# Side-chain swaps in a nanobody against flap endonuclease Xni

Our target is the 5'-3' exonuclease domain of flap endonuclease Xni from *Pseudoalteromonas translucida*.

Target sequence: EQKKLVEFWAFAGDKTNDIPGVKGIGTKSAQLLVNNYSSVEDALNDDALSASLRKKLTENMDMYVISKQLVSLRTDINLGFSLKQLRL

Starting nanobody, numbered sequentially along the chain: QVQLVESGGGVVQPGRSLRLSCAASGFISGVLQRGWYRQAPGKQRELVASIVRKLGPINYADSVKGRFTISRDNSKNTMYLQMNSLKPEDTAVYYCATLFRDDEDGEFDLHWGQGTQVTVSS

Predicted structure:
């Protein structure tokens, strides 16, 4: 569930929160990717992946990587804060 | 415009140390993240260490925690990666990178150095 959210935002991006995302991949494409694949590697290994999505992912892999890390940091910070509060 | 130049890579034996430098020329407002990334042959580029914004947390990949240290010298506009207790799996091309948001068009821009090879082998 949280893993799915991280991937979704890594694809779609969130300009309000300074998350770049993958250029040309919006909400609908991000949801499709997350629903059909467990990772970007799984998607790229699927011969049935559309040429358009394959091109966007391969040409913007660097931005996907940094977007995923930025989303994960924010998720980890929020989760870690909550866990620390509860475990006192 | 920003140019990033890495140095300090080389071939070392397991257990040894290396210190990478990333010298930046120029400065761009809107920096969101500075970091070190690495890419081994046939693998995706992965985050090694990062500094998010001016006061954000320092983050390390789990595989390097306790062995690698990221730091900055603002007077020299240089970022460092101290790599201790090197292992063969640390072998990769190491890149420094800066993510910023361009003032003119509001788009994200990711600047990379050209990379420095680190090889850890017996």

Every structure and outcome we discuss comes from computation, and none from experiment.

## p.Ser50His/p.Leu99Ile

We begin with p.Ser50His/p.Leu99Ile, which is predicted to destabilize the complex, so the starting nanobody remains the parent, our best design so far. Its CDR2 Ser50 hydrogen-bonds to target Gln69, while its CDR3 Leu99 rests against target Pro20, Met63 and Ile66. The mutant cannot be placed reliably. A bulky histidine or a β-branched isoleucine may fit poorly, but we cannot separate the two.

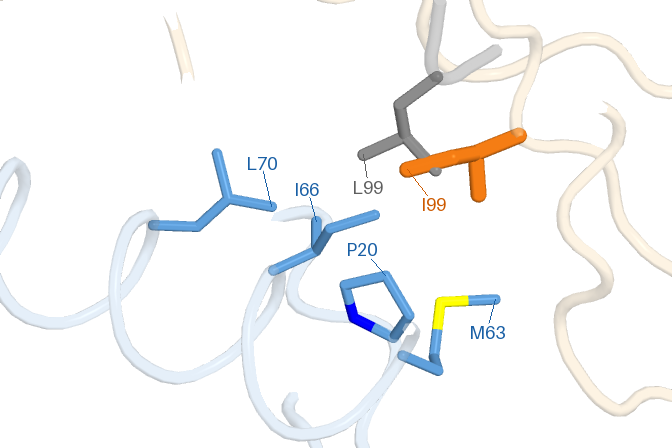
Here is p.Leu99Ile, old side chain gray and new orange, with target Pro20, Met63, Ile66 and Leu70 in blue. Throughout, dashed lines are the polar contacts of just the one model drawn; the text follows the consensus of the predictions, so the two can differ.

## p.Gln33Phe/p.Phe108Tyr

With p.Gln33Phe/p.Phe108Tyr, predicted binding is essentially unchanged, and we keep the parent. In CDR1, Phe33 gives up a hydrogen bond to target Gln69 but touches Leu70 as well as Ile66. In CDR3, Tyr108 gains a hydrogen bond to target Asp18 and loses Ile19. Salt bridges also rearrange elsewhere, so gains and losses may cancel.

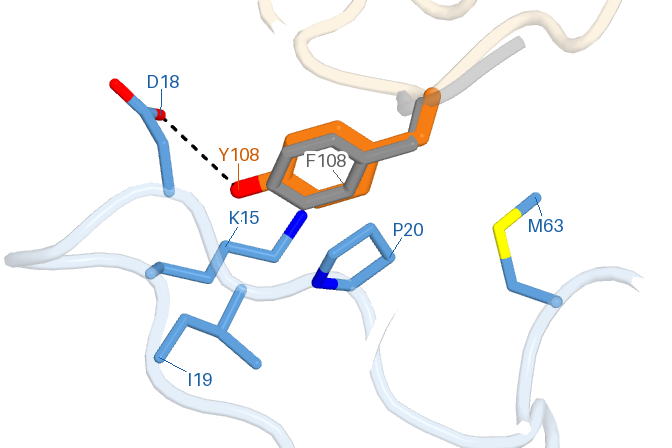
We see p.Phe108Tyr beside target Asp18, Ile19 and Pro20.

## p.Gln33Met

The single swap p.Gln33Met leaves predicted affinity about level and is not kept. Methionine stays against target Ile66 but lacks the amide that bonds to Gln69. New framework contacts, Tyr37 with target Asp62 and Leu47 with target Val65, may compensate.

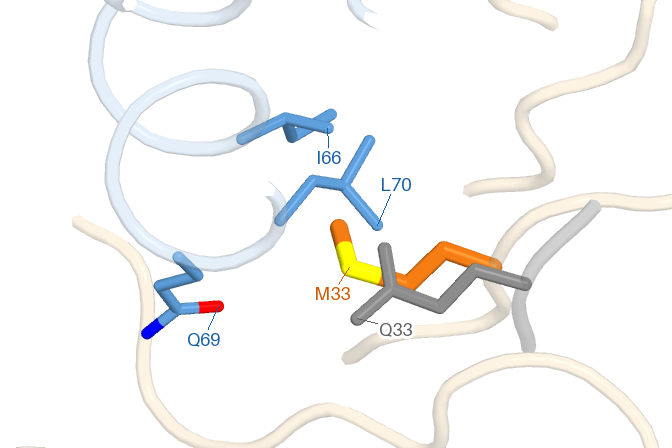
This is p.Gln33Met with target Ile66, Gln69 and Leu70.

## p.Pro57Phe

In CDR2, p.Pro57Phe roughly ties with the parent by the score, so we leave it behind. The ring reaches target Leu73, where proline has no lasting contact. However, binder Arg45 and Arg53 lose their salt bridges to target Asp62 and Asp18, perhaps offsetting the added packing.

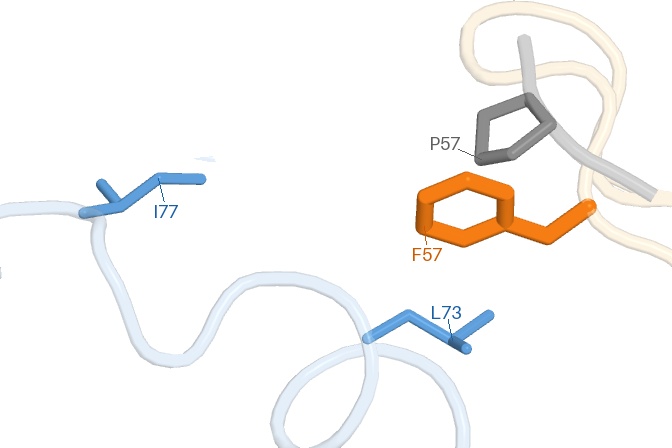
Target Leu73 and Ile77 appear with p.Pro57Phe.

## p.Gln33Tyr/p.Asp103Pro/p.Phe108Tyr

For p.Gln33Tyr/p.Asp103Pro/p.Phe108Tyr, predicted binding hardly moves, and the parent stays. Tyr33 keeps the contacts with target Ile66 and Gln69 and adds Leu70, while Tyr108 hydrogen-bonds to target Asp18. CDR3 position 103 has no stable partner either way. Binder Ser50 and Arg101 lose hydrogen bonds, so we seem to be trading polar contacts rather than adding them.

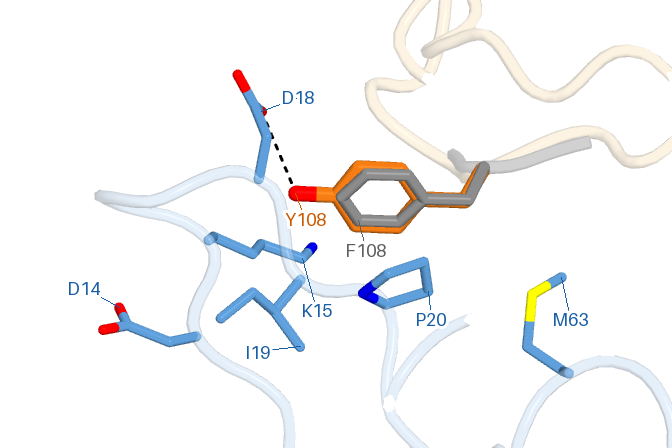
Here p.Phe108Tyr is drawn with target Lys15, Asp18, Ile19 and Pro20.

## p.Phe108Ser

Predicted affinity for p.Phe108Ser is lower, and we drop it. The parent's ring lies across target Asp18, Ile19 and Pro20. Small, polar serine probably cannot cover that loop, although we have no trustworthy model of this mutant to check.

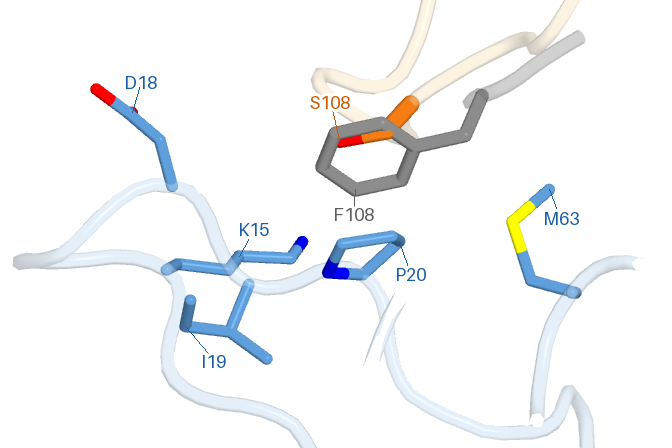
This view shows p.Phe108Ser and target Asp18, Ile19 and Pro20.

## p.Gln33Phe

On its own, p.Gln33Phe is predicted to stabilize the complex, and this mutant becomes the parent. The hydrogen bond to target Gln69 goes, packing against Ile66 remains, and binder Arg53 now meets target Leu70. A broad ring plausibly suits this nonpolar helix face better than flexible glutamine or methionine. Recall that the same swap brings no gain alongside Tyr108, which suggests that the tyrosine has a cost in that pairing.

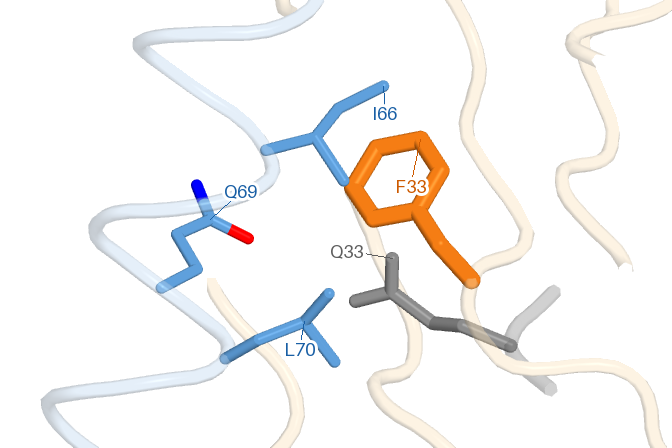
We see p.Gln33Phe with target Ile66, Gln69 and Leu70.

## p.Leu32Met/p.Gly56Thr/p.Pro57Tyr

The mutant p.Leu32Met/p.Gly56Thr/p.Pro57Tyr is inferior by the score and is set aside. In the parent, CDR1 Leu32 touches target Asp18, while Pro57 sits on target Leu73 and Gly56 just grazes it. Replacing both glycine and proline could reshape CDR2, but the mutant's placement is uncertain and no single swap can be blamed.

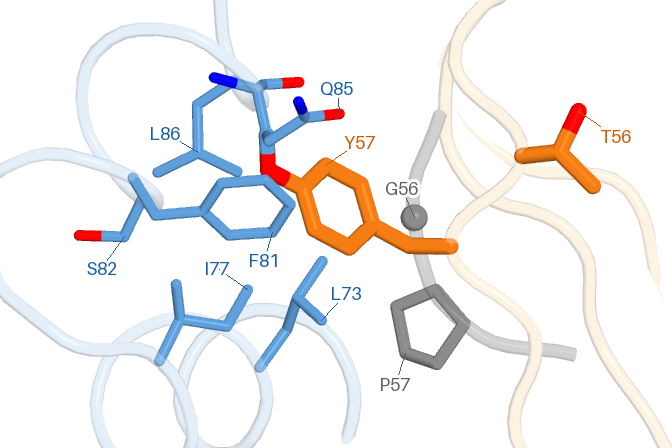
Here are p.Gly56Thr/p.Pro57Tyr and target residues including Leu73, Ile77 and Phe81.

## p.Phe108Leu

With p.Phe108Leu, predicted binding is slightly reduced, so phenylalanine stays. Leucine still meets target Asp18 and Pro20 but misses Ile19, and binder Ser50 loses its bond to target Gln69. A smaller hydrophobic side chain apparently does much of the ring's job.

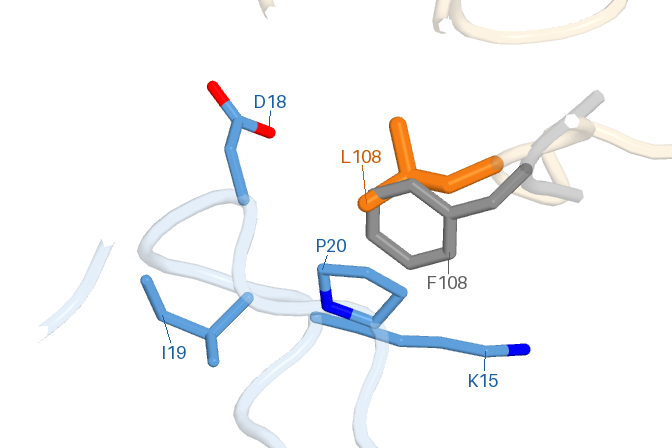
Target Lys15, Asp18, Ile19 and Pro20 are shown with p.Phe108Leu.

## p.Phe108Val

At the same position, p.Phe108Val gives far lower predicted affinity and is discarded. No dependable arrangement of the complex emerges. Valine is short and branches near the backbone, so I infer that covering target Asp18 through Pro20 takes reach and shape as well as hydrophobicity.

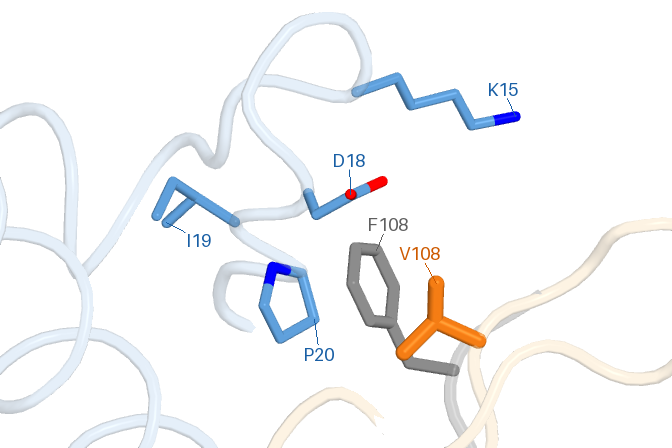
This is p.Phe108Val beside target Lys15, Asp18, Ile19 and Pro20.

## p.Phe33Trp/p.Pro57Val/p.Asp103Arg

Predicted binding is improved by p.Phe33Trp/p.Pro57Val/p.Asp103Arg, and all three swaps pass into the new parent. Trp33 lies against target Ile66 and restores a hydrogen bond to Gln69, since indole offers both an aromatic face and an NH donor. Val57 only brushes target Leu73, and Arg103 finds no regular partner. Tryptophan is the tempting explanation, but this mutant does not isolate it.

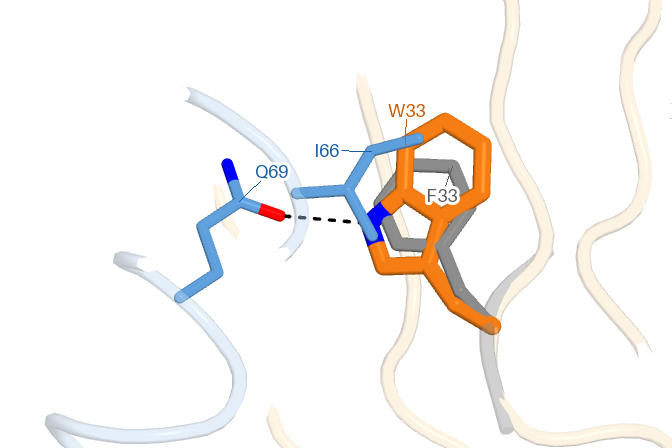
We see p.Phe33Trp with target Ile66 and Gln69.

## p.Val52Lys

In CDR2, p.Val52Lys is predicted to destabilize the complex greatly, so we retain valine. Val52 nestles against target Leu70 and Leu73. Lysine keeps Leu73 and bonds to the backbone of target Gln69, but loses Leu70, and binder Arg45 loses its salt bridge to target Asp62. Putting a charge on this leucine patch probably costs more than a hydrogen bond repays.

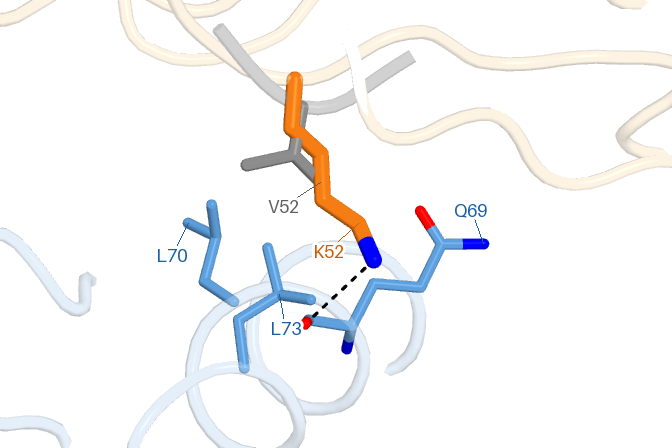
Here p.Val52Lys appears with target Gln69, Leu70 and Leu73.

## p.Arg101Lys/p.Asp105Thr/p.Phe108Tyr

The CDR3 mutant p.Arg101Lys/p.Asp105Thr/p.Phe108Tyr is on a par with the parent by the score and does not replace it. Lys101 preserves the salt bridge to target Asp18, but not arginine's packing and backbone hydrogen bond with target Lys15. The bond from Tyr108 to target Asp18 may make up the difference. Binder position 105 has no persistent contact before or after.

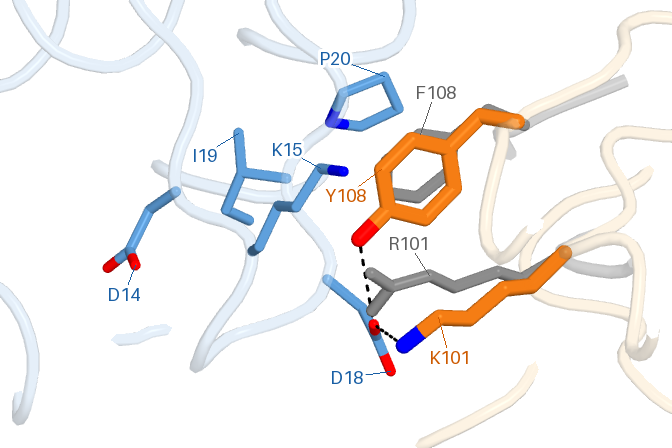
This view shows p.Arg101Lys/p.Phe108Tyr with target Lys15, Asp18, Ile19 and Pro20.

## p.Arg101Lys/p.Phe108Tyr

For p.Arg101Lys/p.Phe108Tyr alone, predicted binding is about unchanged, and the parent stands. Both new side chains again engage target Asp18, while Tyr108 misses target Ile19. The backbone of binder Gly106 picks up a hydrogen bond to target Lys15. The swap at 105 therefore seems to matter little.

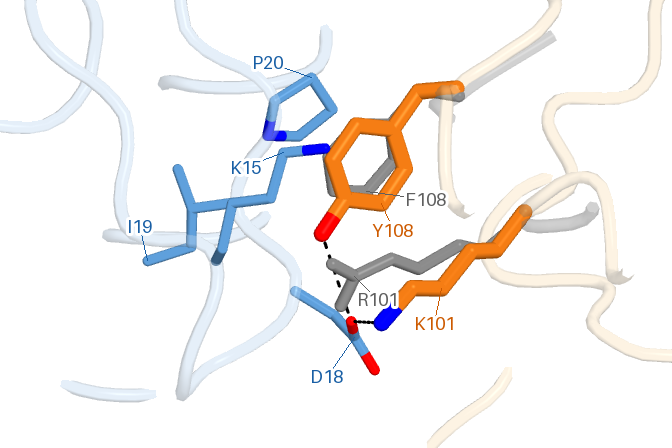
Target Lys15, Asp18, Ile19 and Pro20 accompany p.Arg101Lys/p.Phe108Tyr.

## p.Lys54Arg/p.Arg101Lys/p.Phe108Tyr

Predicted affinity for p.Lys54Arg/p.Arg101Lys/p.Phe108Tyr is slightly lower, and we pass over it. Lys101 and Tyr108 behave as in the previous mutant, pointing tentatively to Arg54 in CDR2. Like lysine, it holds a positive charge near target Arg74, so its own contacts do not explain the dip. Lost salt bridges from binder Arg45 to target Asp62 and binder Glu107 to target Lys15 may contribute.

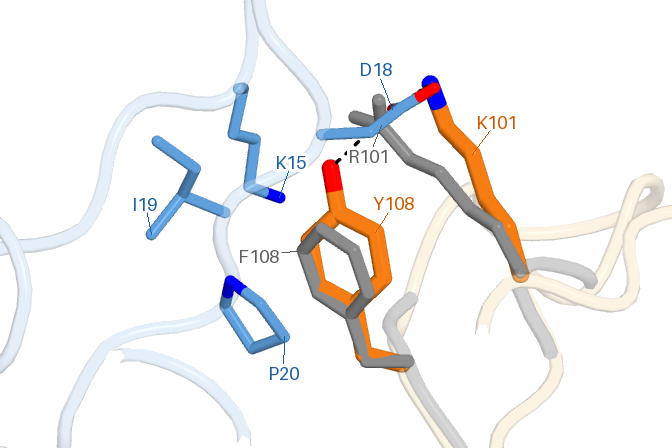
We see this mutant's p.Arg101Lys/p.Phe108Tyr with target Lys15, Asp18, Ile19 and Pro20.

## p.Trp33Ser

With p.Trp33Ser, predicted binding is reduced, and tryptophan stays. Serine holds neither target Ile66 nor Gln69. Binder Tyr37 shifts from target Asp62 to Ile66, but apparently cannot stand in for the missing indole.

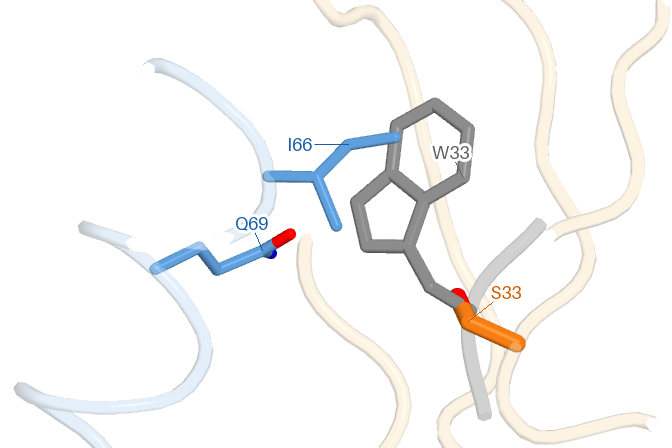
Here is p.Trp33Ser with target Ile66 and Gln69.

## p.Trp33Ile/p.Lys54Arg/p.Arg101Lys

The combination p.Trp33Ile/p.Lys54Arg/p.Arg101Lys is far inferior by the score and goes no further. Its geometry is too uncertain to read. The swaps at 54 and 101 cost little in an earlier mutant, so I suspect the loss of tryptophan's contacts with target Ile66 and Gln69, though the three may act together.

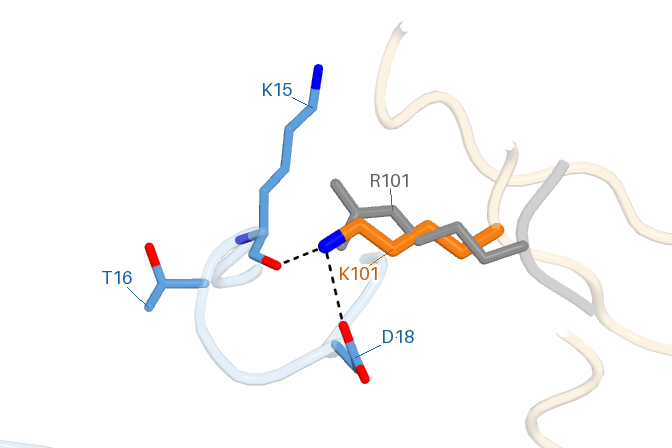
This is p.Arg101Lys beside target Lys15, Thr16 and Asp18.

## p.Arg53Met/p.Asp109Tyr

For p.Arg53Met/p.Asp109Tyr, predicted affinity is higher, and we keep both swaps. Neither CDR2 position 53 nor CDR3 position 109 contacts the target consistently, before or after. Binder Val52 gains packing against target Gln69. Removing these charges might adjust the loops indirectly, but the contacts do not really explain the gain.

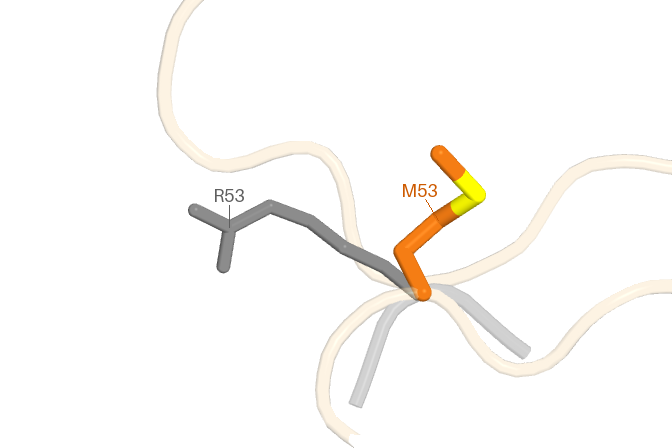
Here is p.Arg53Met, with no target residue near enough to draw.

## The resulting nanobody

That mutant is our best overall, carrying p.Gln33Trp/p.Arg53Met/p.Pro57Val/p.Asp103Arg/p.Asp109Tyr relative to the start. It is far superior to the start by the score, and its interface is predicted with moderate confidence.

Final sequence: QVQLVESGGGVVQPGRSLRLSCAASGFISGVLWRGWYRQAPGKQRELVASIVMKLGVINYADSVKGRFTISRDNSKNTMYLQMNSLKPEDTAVYYCATLFRDREDGEFYLHWGQGTQVTVSS

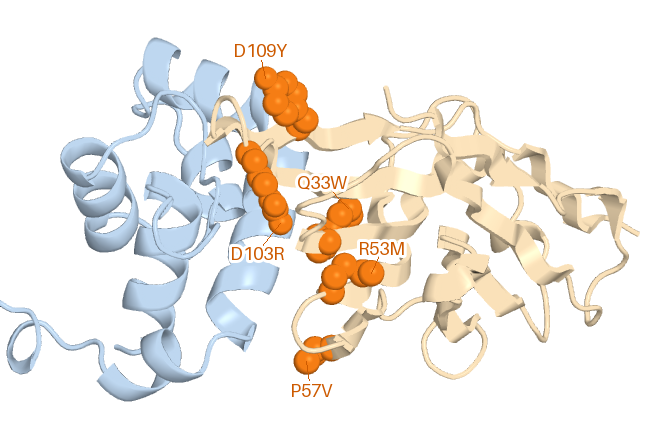
The whole complex shows the target in pale blue, the binder in pale orange and the changed side chains as orange spheres.

## What this target wants from a binder

On the target's helical face, the predictions favor an aromatic residue at binder position 33 against Ile66, with tryptophan also bonding to target Gln69. They favor nonpolar valine over lysine at position 52, against target Leu70 and Leu73.

On the target's loop, they favor binder Phe108 across Lys15, Asp18, Ile19 and Pro20. Tyrosine is tolerated in several combinations without a gain, and leucine costs a little. Binder position 101 pairs a positive charge with target Asp18, and arginine also reaches the backbone of target Lys15.

The final model also retains salt bridges from binder Arg45 to target Asp62 and binder Glu107 to target Lys15, along with binder Ser50 on target Gln69 and binder Leu99 on target Pro20 and Met63. None of these positions is tested alone.

The predictions argue against serine at 33, serine or valine at 108, and lysine on the leucine patch. They give little reward for a new hydrogen bond that comes with losses elsewhere, and they suggest that loop positions outside direct contact are worth exploring too.